Researcher: The target is fluorescence recovery protein from Pseudomonadota: MNDLKWSDKEKRVARQAFEVALAAELAELIADFKVRAAAATEPDDLWAIEEHLRQRRKEIDWQYDYRYSQLIFIFARLLRDGRIREDQLFGLSEVKLSQIRRLASPE

The starting binder is a nanobody: EVQLVESGGGLVQPGRSLTLSCAASGFIFDKHVTGWYRQAPGKQRELVALILKGATTYADSVKGRFTISRDNAKNSIYLQMNSLRPEDTALYYCAKQPDDSVSIFRLGFGYWGQGTQVTVSS

In silico complex, binder last:
């Protein structure tokens, strides 16, 4: 990834878009957990929930690794996955927005 | 192959009711979390309701107004929407979690229908 400089304004835009996306994903994970817990009837259902949560935490930690060198890739993935809208990123430089759009486009 | 086909959307007045249907095939119905999501113009896709083996959960914005249900014999998932409000206007998607450990909250990791439009306006 290019070694892009981030202004204070851009850092605030990026942090807000990132935190909104992460909060939404964690809220959905909680809802998923609640329905699985409510459906559980046997001890093996508990072990399946434990493994499910372990896997989800690993994936979230991987996908939400807030480092400025990774933010272009992170936002491209979040946009491609429908987790954020492009207007949440307005305030970033056009260079950054163009790179995010290009990486978010399907091949 | 997993297929999900939504139907039942339309234009309705506020306070009225609407029932959405999702015809599902290609998986064992009771083994997977399924549910409804919606996306309004200019907004993120949001969870509406989930169901697994008769257990349900709802977004706070729809609790008490919407009911998710499932008919295993018809391989169908339903969303009964009562007391509709203009803010319920959205494209509604039926969704199924993948068999592996990937979250259904991501477009690239779950199974989704093409959606059915619900418009609530005077």
């Amino acid at each position: 990834m290019n070694d892009l400089k981030w202004s204070d304004k851009e850092k605030r835009v990026a942090r807000q878009a990132f935190e909104v996306a992460l909060a939404a994903e964690l809220a959905e994970l909680i809802a998923d957990f609640k329905v699985r817990a409510a459906a559980a009837t046997e001890p093996d259902d508990l072990w399946a929930i434990e493994e499910h949560l372990r896997q989800r935490r690993k994936e979230i930690d991987w996908q939400y690794d807030y480092r400025y060198s990774q933010l272009i890739f992170i936002f491209a993935r979040l946009l491609r996955d429908g987790r954020i809208r492009e207007d949440q990123l307005f305030g970033l430089s056009e260079v950054k927005l163009s790179q995010i759009r290009r990486l978010a486009s399907p091949e | 192959e997993v297929q999900l086909v939504e139907s039942g959307g339309g234009l309705v007045q506020p306070g009225r009711s609407l029932t959405l249907s999702c015809a599902a095939s290609g998986f064992i119905f009771d083994k997977h979390v399924t549910g409804w999501y919606r996306q309004a113009p200019g907004k993120q896709r949001e969870l509406v309701a989930l169901i697994l083996k008769g257990a349900t959960t709802y977004a706070d914005s729809v609790k008490g107004r919407f009911t998710i249900s499932r008919d295993n014999a018809k391989n169908s998932i339903y969303l009964q929407m009562n007391s509709l409000r203009p803010e319920d206007t959205a494209l509604y998607y039926c969704a199924k979690q993948p068999d592996d450990s990937v979250s259904i909250f991501r477009l690239g990791f779950g199974y989704w229908g093409q959606g059915t439009q619900v418009t609530v306006s005077s």

Where do they meet?

Modeller: Mostly along the target's helices. With each chain numbered sequentially, not by an antibody scheme, binder Val33 in CDR1 and Leu50, Leu52, Ala55 and Thr57 in CDR2 cover target Ala31, Asp32, Val35, Arg36, Ala38 and Ala39. Gln97 in CDR3 hydrogen-bonds to target Asp32 and Arg36. In the framework, Tyr37 rests on target Glu28, while Gly42 and Gln44 form hydrogen bonds around the target's Arg85 loop. These structures and all effects on binding come from computation, not experiment.

Researcher: What does leucine 107 to arginine do, in CDR3?

Modeller: It comes out ahead in the prediction and becomes the best design so far. The leucine only grazes target Asp81, and the arginine has no stable partner, so the contacts don't explain the gain.

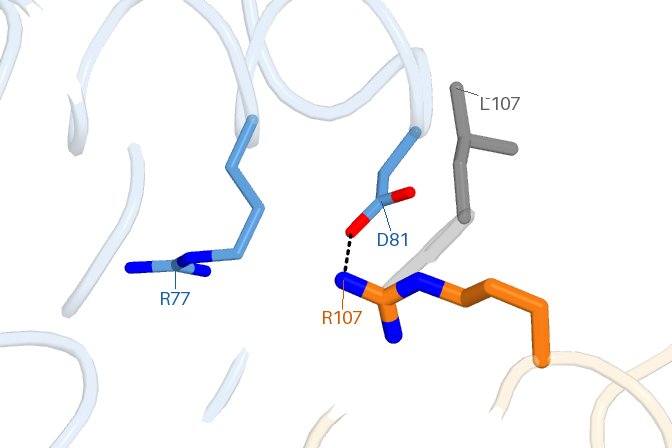
Leucine 107 (gray) to arginine (orange), with target Arg77 and Asp81 (blue) and the old binder overlaid on the new pose. These views use one predicted model apiece and draw its polar contacts as dashes; only those that persist from model to model count as bonds in the text.

Researcher: Building on that, what about aspartate 100 to proline in the same loop?

Modeller: Predicted binding is about the same, so Asp100 stays. Proline turns a faint contact with target Gln55 into real packing, without evident benefit.

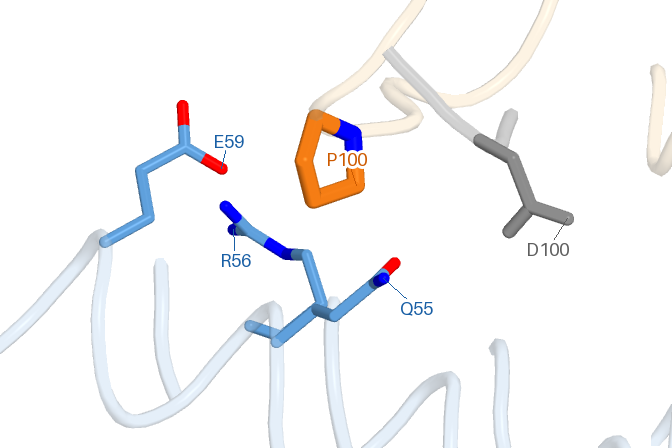
Aspartate 100 to proline, overlaid, with target Gln55, Arg56 and Glu59.

Researcher: And leucine 50 to valine, in CDR2?

Modeller: That swap is predicted to impair binding and is dropped. Leucine spans target Ala31, Asp32 and Val35, whereas the shorter valine reaches only Val35. The lost coverage is the likely cost.

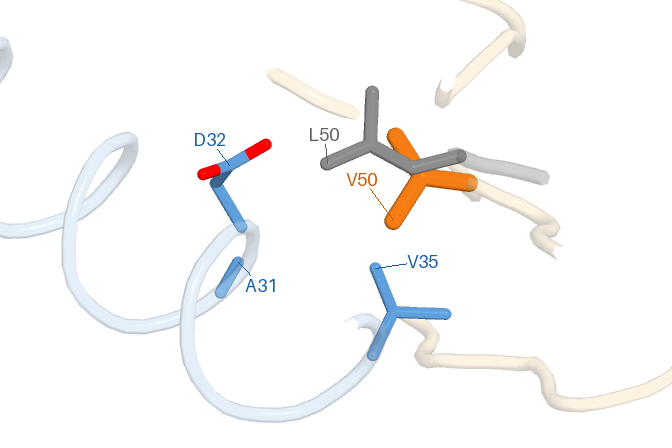
Leucine 50 to valine, with target Ala31, Asp32 and Val35.

Researcher: How does valine 33 to alanine fare, in CDR1?

Modeller: The modelled interaction gets much weaker, so valine remains. It sits against target Val35 and Arg36, while alanine merely brushes Asp32 and Arg36. Removing two methyl groups probably leaves a gap, and new framework contacts with target Arg85 and Val20 don't compensate.

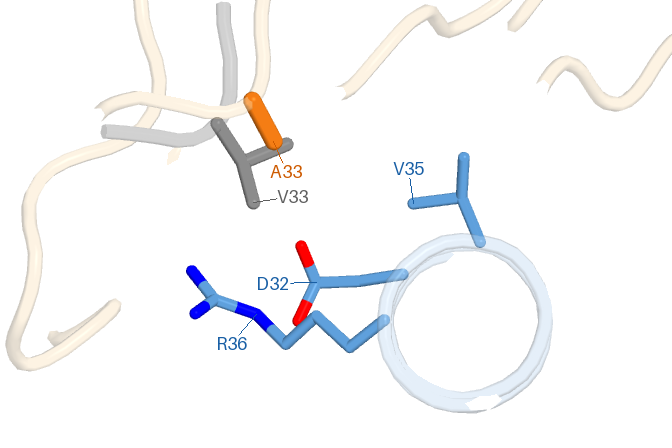
Valine 33 to alanine, with target Asp32, Val35 and Arg36.

Researcher: What about leucine 52 to tyrosine, in CDR2?

Modeller: Expected affinity hardly moves, and leucine is kept. The ring covers the same target residues, Val35, Arg36 and Ala39, though binder Leu50 loses its contact with target Asp32.

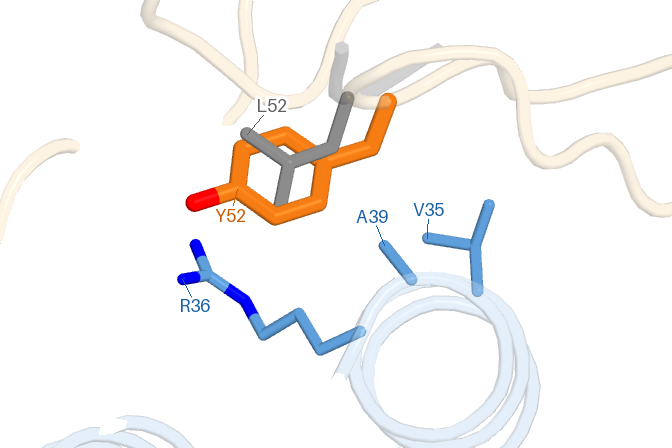
Leucine 52 to tyrosine, with target Val35, Arg36 and Ala39.

Researcher: And isoleucine 104 to tyrosine, in CDR3?

Modeller: It comes out level with the best design so far in the prediction and isn't adopted. Isoleucine skims target Glu59, while tyrosine lies against Arg56. Aromatic rings often pair well with arginine, but here that brings no clear gain.

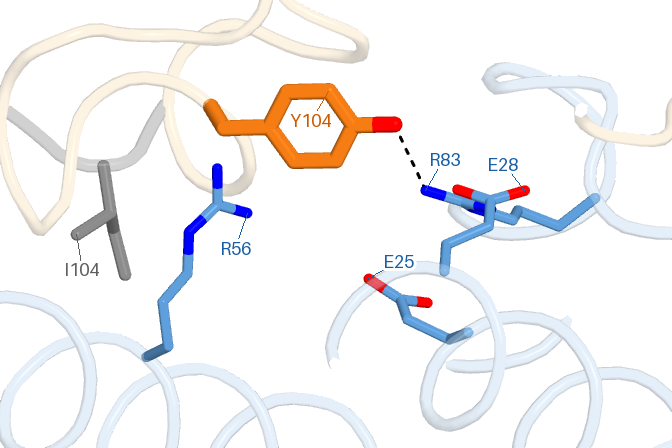
Isoleucine 104 to tyrosine, overlaid, with target Glu25, Glu28, Arg56 and Arg83.

Researcher: What about isoleucine 104 to leucine?

Modeller: The modelled interaction is about as strong as before, so isoleucine stays. The faint contact with target Glu59 disappears, and binder Lys43 gains a backbone hydrogen bond with target Arg85.

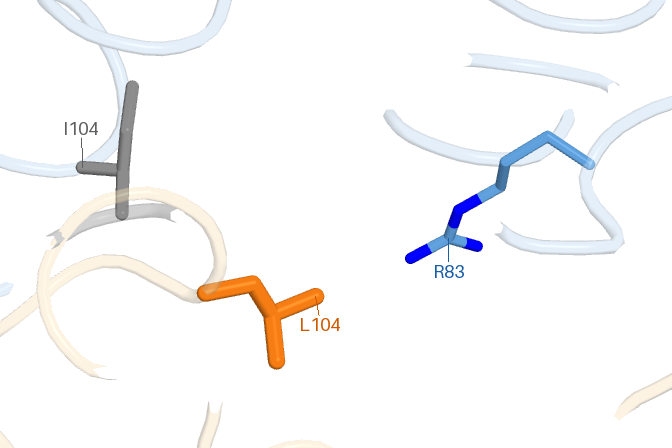
Isoleucine 104 to leucine, overlaid, with target Arg83.

Researcher: Back in CDR2, what does leucine 52 to phenylalanine do?

Modeller: It is predicted to leave binding much as it is, and is set aside. Like leucine and tyrosine, phenylalanine covers target Val35, Arg36 and Ala39. The position seems to have room for a ring without needing one.

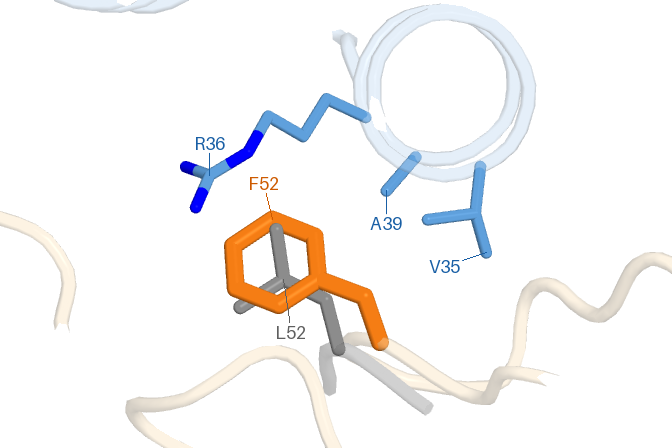
Leucine 52 to phenylalanine, with target Val35, Arg36 and Ala39.

Researcher: And proline 98 to arginine, in CDR3?

Modeller: The prediction is roughly a tie, so proline remains. It lightly touches target Arg36, whereas arginine forms a salt bridge with target Glu59 but also approaches the positive Arg56. Attraction and repulsion may cancel.

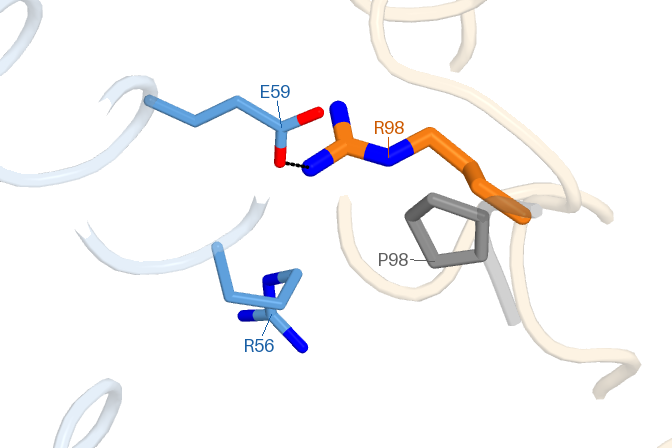
Proline 98 to arginine, with target Arg56 and Glu59.

Researcher: What happens with valine 33 to phenylalanine?

Modeller: This design falls far behind in the prediction and is discarded. It yields no reliable model of the complex, so its contacts are unknown. The ring may be too large for valine's place against target Val35 and Arg36.

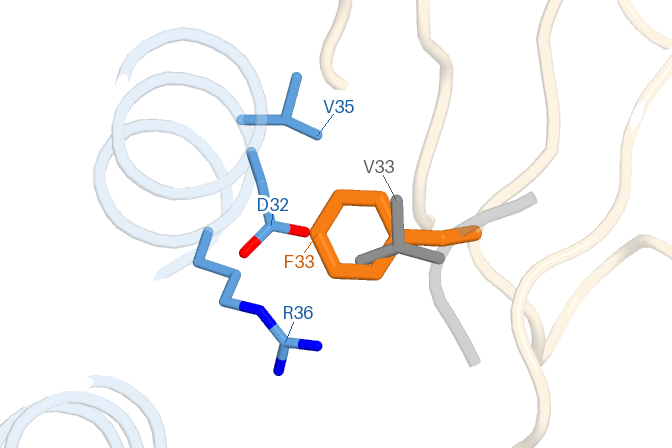
Valine 33 to phenylalanine, with target Asp32, Val35 and Arg36.

Researcher: How about alanine 55 to valine, in CDR2?

Modeller: It is expected to reduce affinity, so alanine stays. Valine keeps alanine's contacts with target Ala38 and Ala39 and adds Val35, while binder Ser103 meets target Glu59. More contact is no guarantee, perhaps because the branched side chain crowds a close fit.

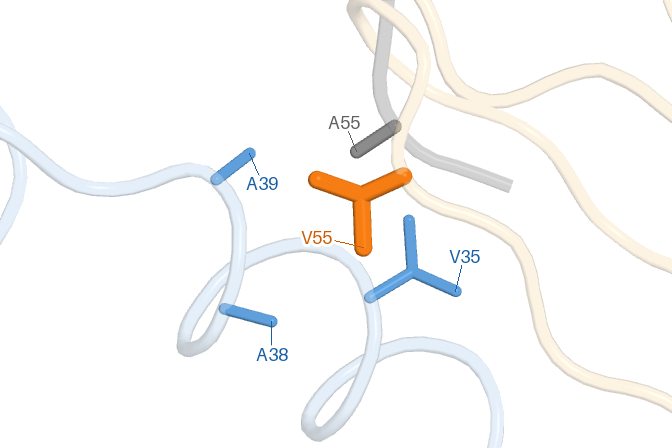
Alanine 55 to valine, with target Val35, Ala38 and Ala39.

Researcher: And alanine 55 to methionine?

Modeller: The modelled interaction gets weaker, and the swap is dropped. Methionine still rests on target Ala38 and Ala39, and binder Gln44 picks up target Val20. Since branched and flexible replacements both lose, size is the likelier problem. Alanine may let the loop sit closer to the helix.

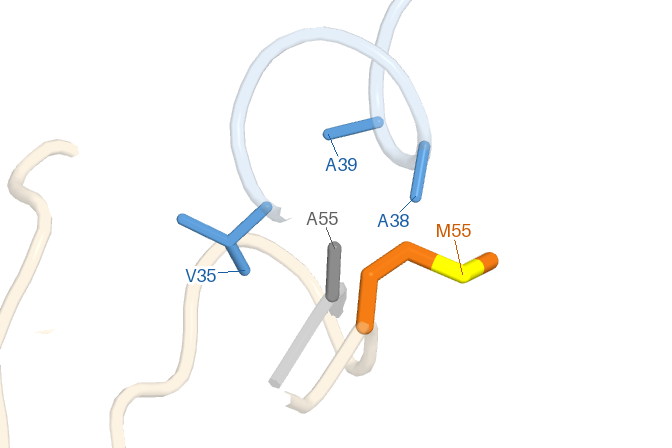
Alanine 55 to methionine, with target Val35, Ala38 and Ala39.

Researcher: What does aspartate 100 to serine do?

Modeller: No real change in affinity is expected, and aspartate is retained. Serine grazes target His52 as well as Gln55. Together with the proline result, this suggests the negative charge matters little here.

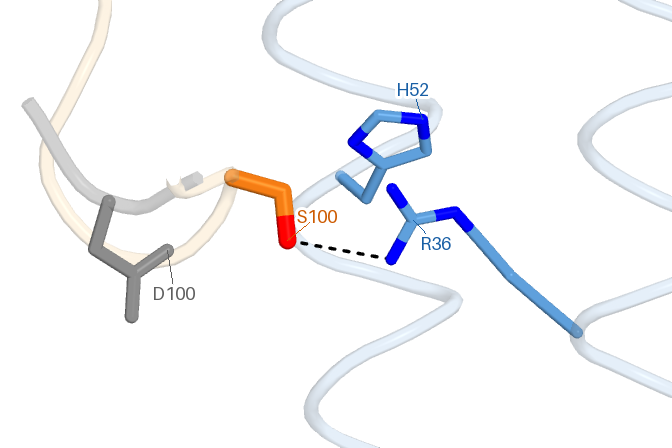
Aspartate 100 to serine, overlaid, with target Arg36 and His52.

Researcher: And isoleucine 104 to phenylalanine?

Modeller: It draws level in the prediction and isn't kept. The ring loses the slight contact with target Glu59 and finds no lasting partner. With three replacements making little difference, this side chain probably contributes little.

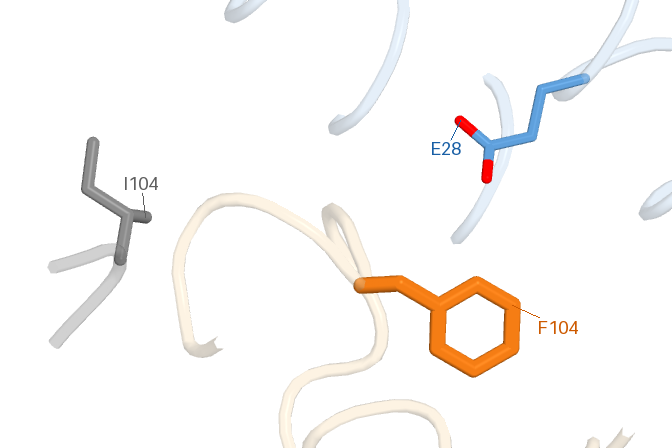
Isoleucine 104 to phenylalanine, overlaid, with target Glu28.

Researcher: What about aspartate 99 to asparagine, also in CDR3?

Modeller: Predicted binding holds steady, so the best design so far is unchanged. Aspartate has no persistent target contact, and asparagine only brushes target Arg36 and His52, apparently too lightly to matter.

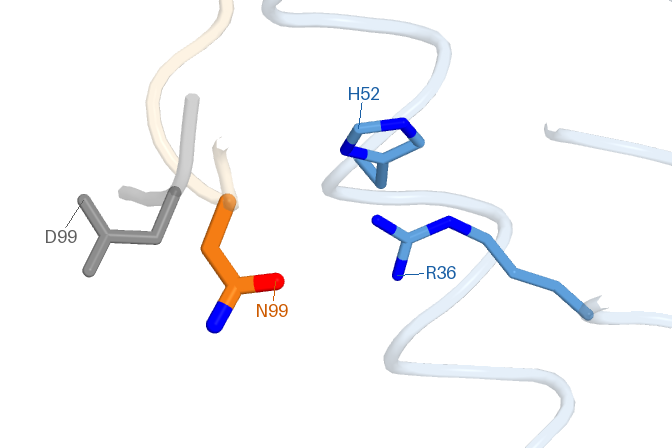
Aspartate 99 to asparagine, with target Arg36 and His52.

Researcher: How does threonine 57 to serine fare, in CDR2?

Modeller: It is predicted to improve binding greatly and joins Arg107 in the best design so far. Both side chains rest on target Ala31, so the new contacts lie elsewhere. Binder Ser101 settles against target Gln55, and binder Arg107 meets target Arg80 and forms a backbone hydrogen bond with Asp81. Losing a methyl group may let the nanobody seat differently and engage CDR3.

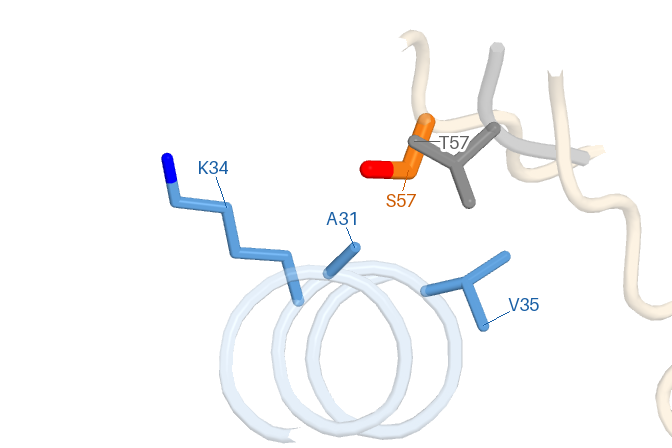
Threonine 57 to serine, with target Ala31, Lys34 and Val35.

Researcher: From there, what about valine 102 to asparagine, in CDR3?

Modeller: The swap is expected to reduce affinity sharply and is rejected. Valine lies against target Glu59, while asparagine makes no stable contact and the binder shifts. Binder Ser101 loses its packing and hydrogen bond with target His52, and Ser103 its backbone hydrogen bond with Glu59, though binder Gln44 gains a hydrogen bond to target Gln88. The nonpolar valine probably anchors this stretch of loop.

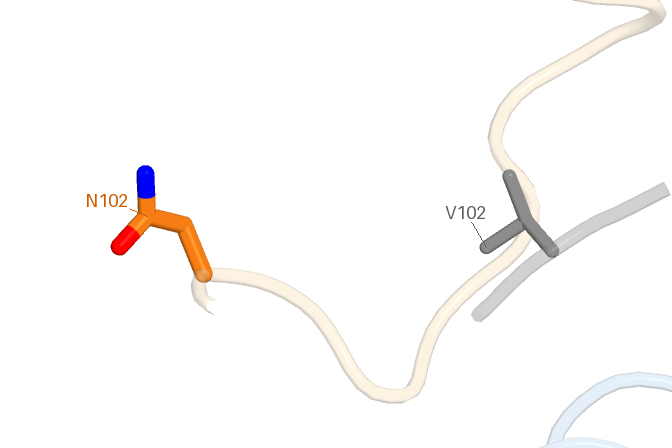
Valine 102 to asparagine, overlaid, with no target residue near enough to draw.

Researcher: And valine 33 to serine?

Modeller: It comes out far behind in the prediction, so valine stays. Serine trades packing against target Val35 and Arg36 for a hydrogen bond to Asp32. The framework gains contacts with target Glu28 and Val20, but binder Gly42 lets go of target Arg85, and binder Ser101 of target His52. Smaller, larger and polar replacements all lose heavily, suggesting a snug nonpolar fit.

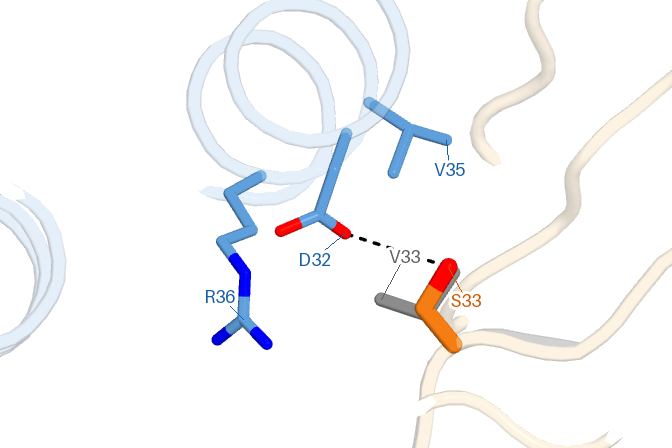
Valine 33 to serine, with target Asp32, Val35 and Arg36.

Researcher: Which design is best overall?

Modeller: The one combining leucine 107 to arginine with threonine 57 to serine. It is far ahead of the start in the prediction, and its interface is modelled with confidence. Its sequence is: EVQLVESGGGLVQPGRSLTLSCAASGFIFDKHVTGWYRQAPGKQRELVALILKGATSYADSVKGRFTISRDNAKNSIYLQMNSLRPEDTALYYCAKQPDDSVSIFRRGFGYWGQGTQVTVSS

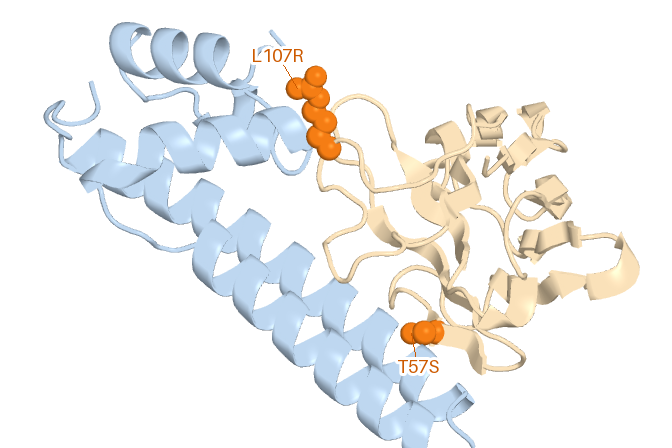
The final complex, with the target pale blue, the binder pale orange and the changed side chains, Ser57 and Arg107, as orange spheres.

Researcher: What does this target want from a binder?

Modeller: The predictions favor closely sized, mostly nonpolar side chains around target Val35. On the binder, that means valine at 33, leucine's reach at 50, leucine or an aromatic ring at 52, a small alanine at 55, and serine over threonine at 57.

In CDR3, they favor nonpolar Val102 against target Glu59, flanked by hydrogen bonds from Ser101 and Ser103, and arginine over leucine at 107, despite the nearby positive charge of target Arg80. Binder Phe105 lies on target Glu28 and Arg83, binder Arg106 forms a salt bridge with Glu59, and framework Gly42 and Gln44 hold the target's Arg85 loop, though no swap tests those four.

The predictions argue against resizing binder position 33, shortening 50, enlarging 55 or making 102 polar, and show little benefit from the swaps at 98, 99, 100 and 104.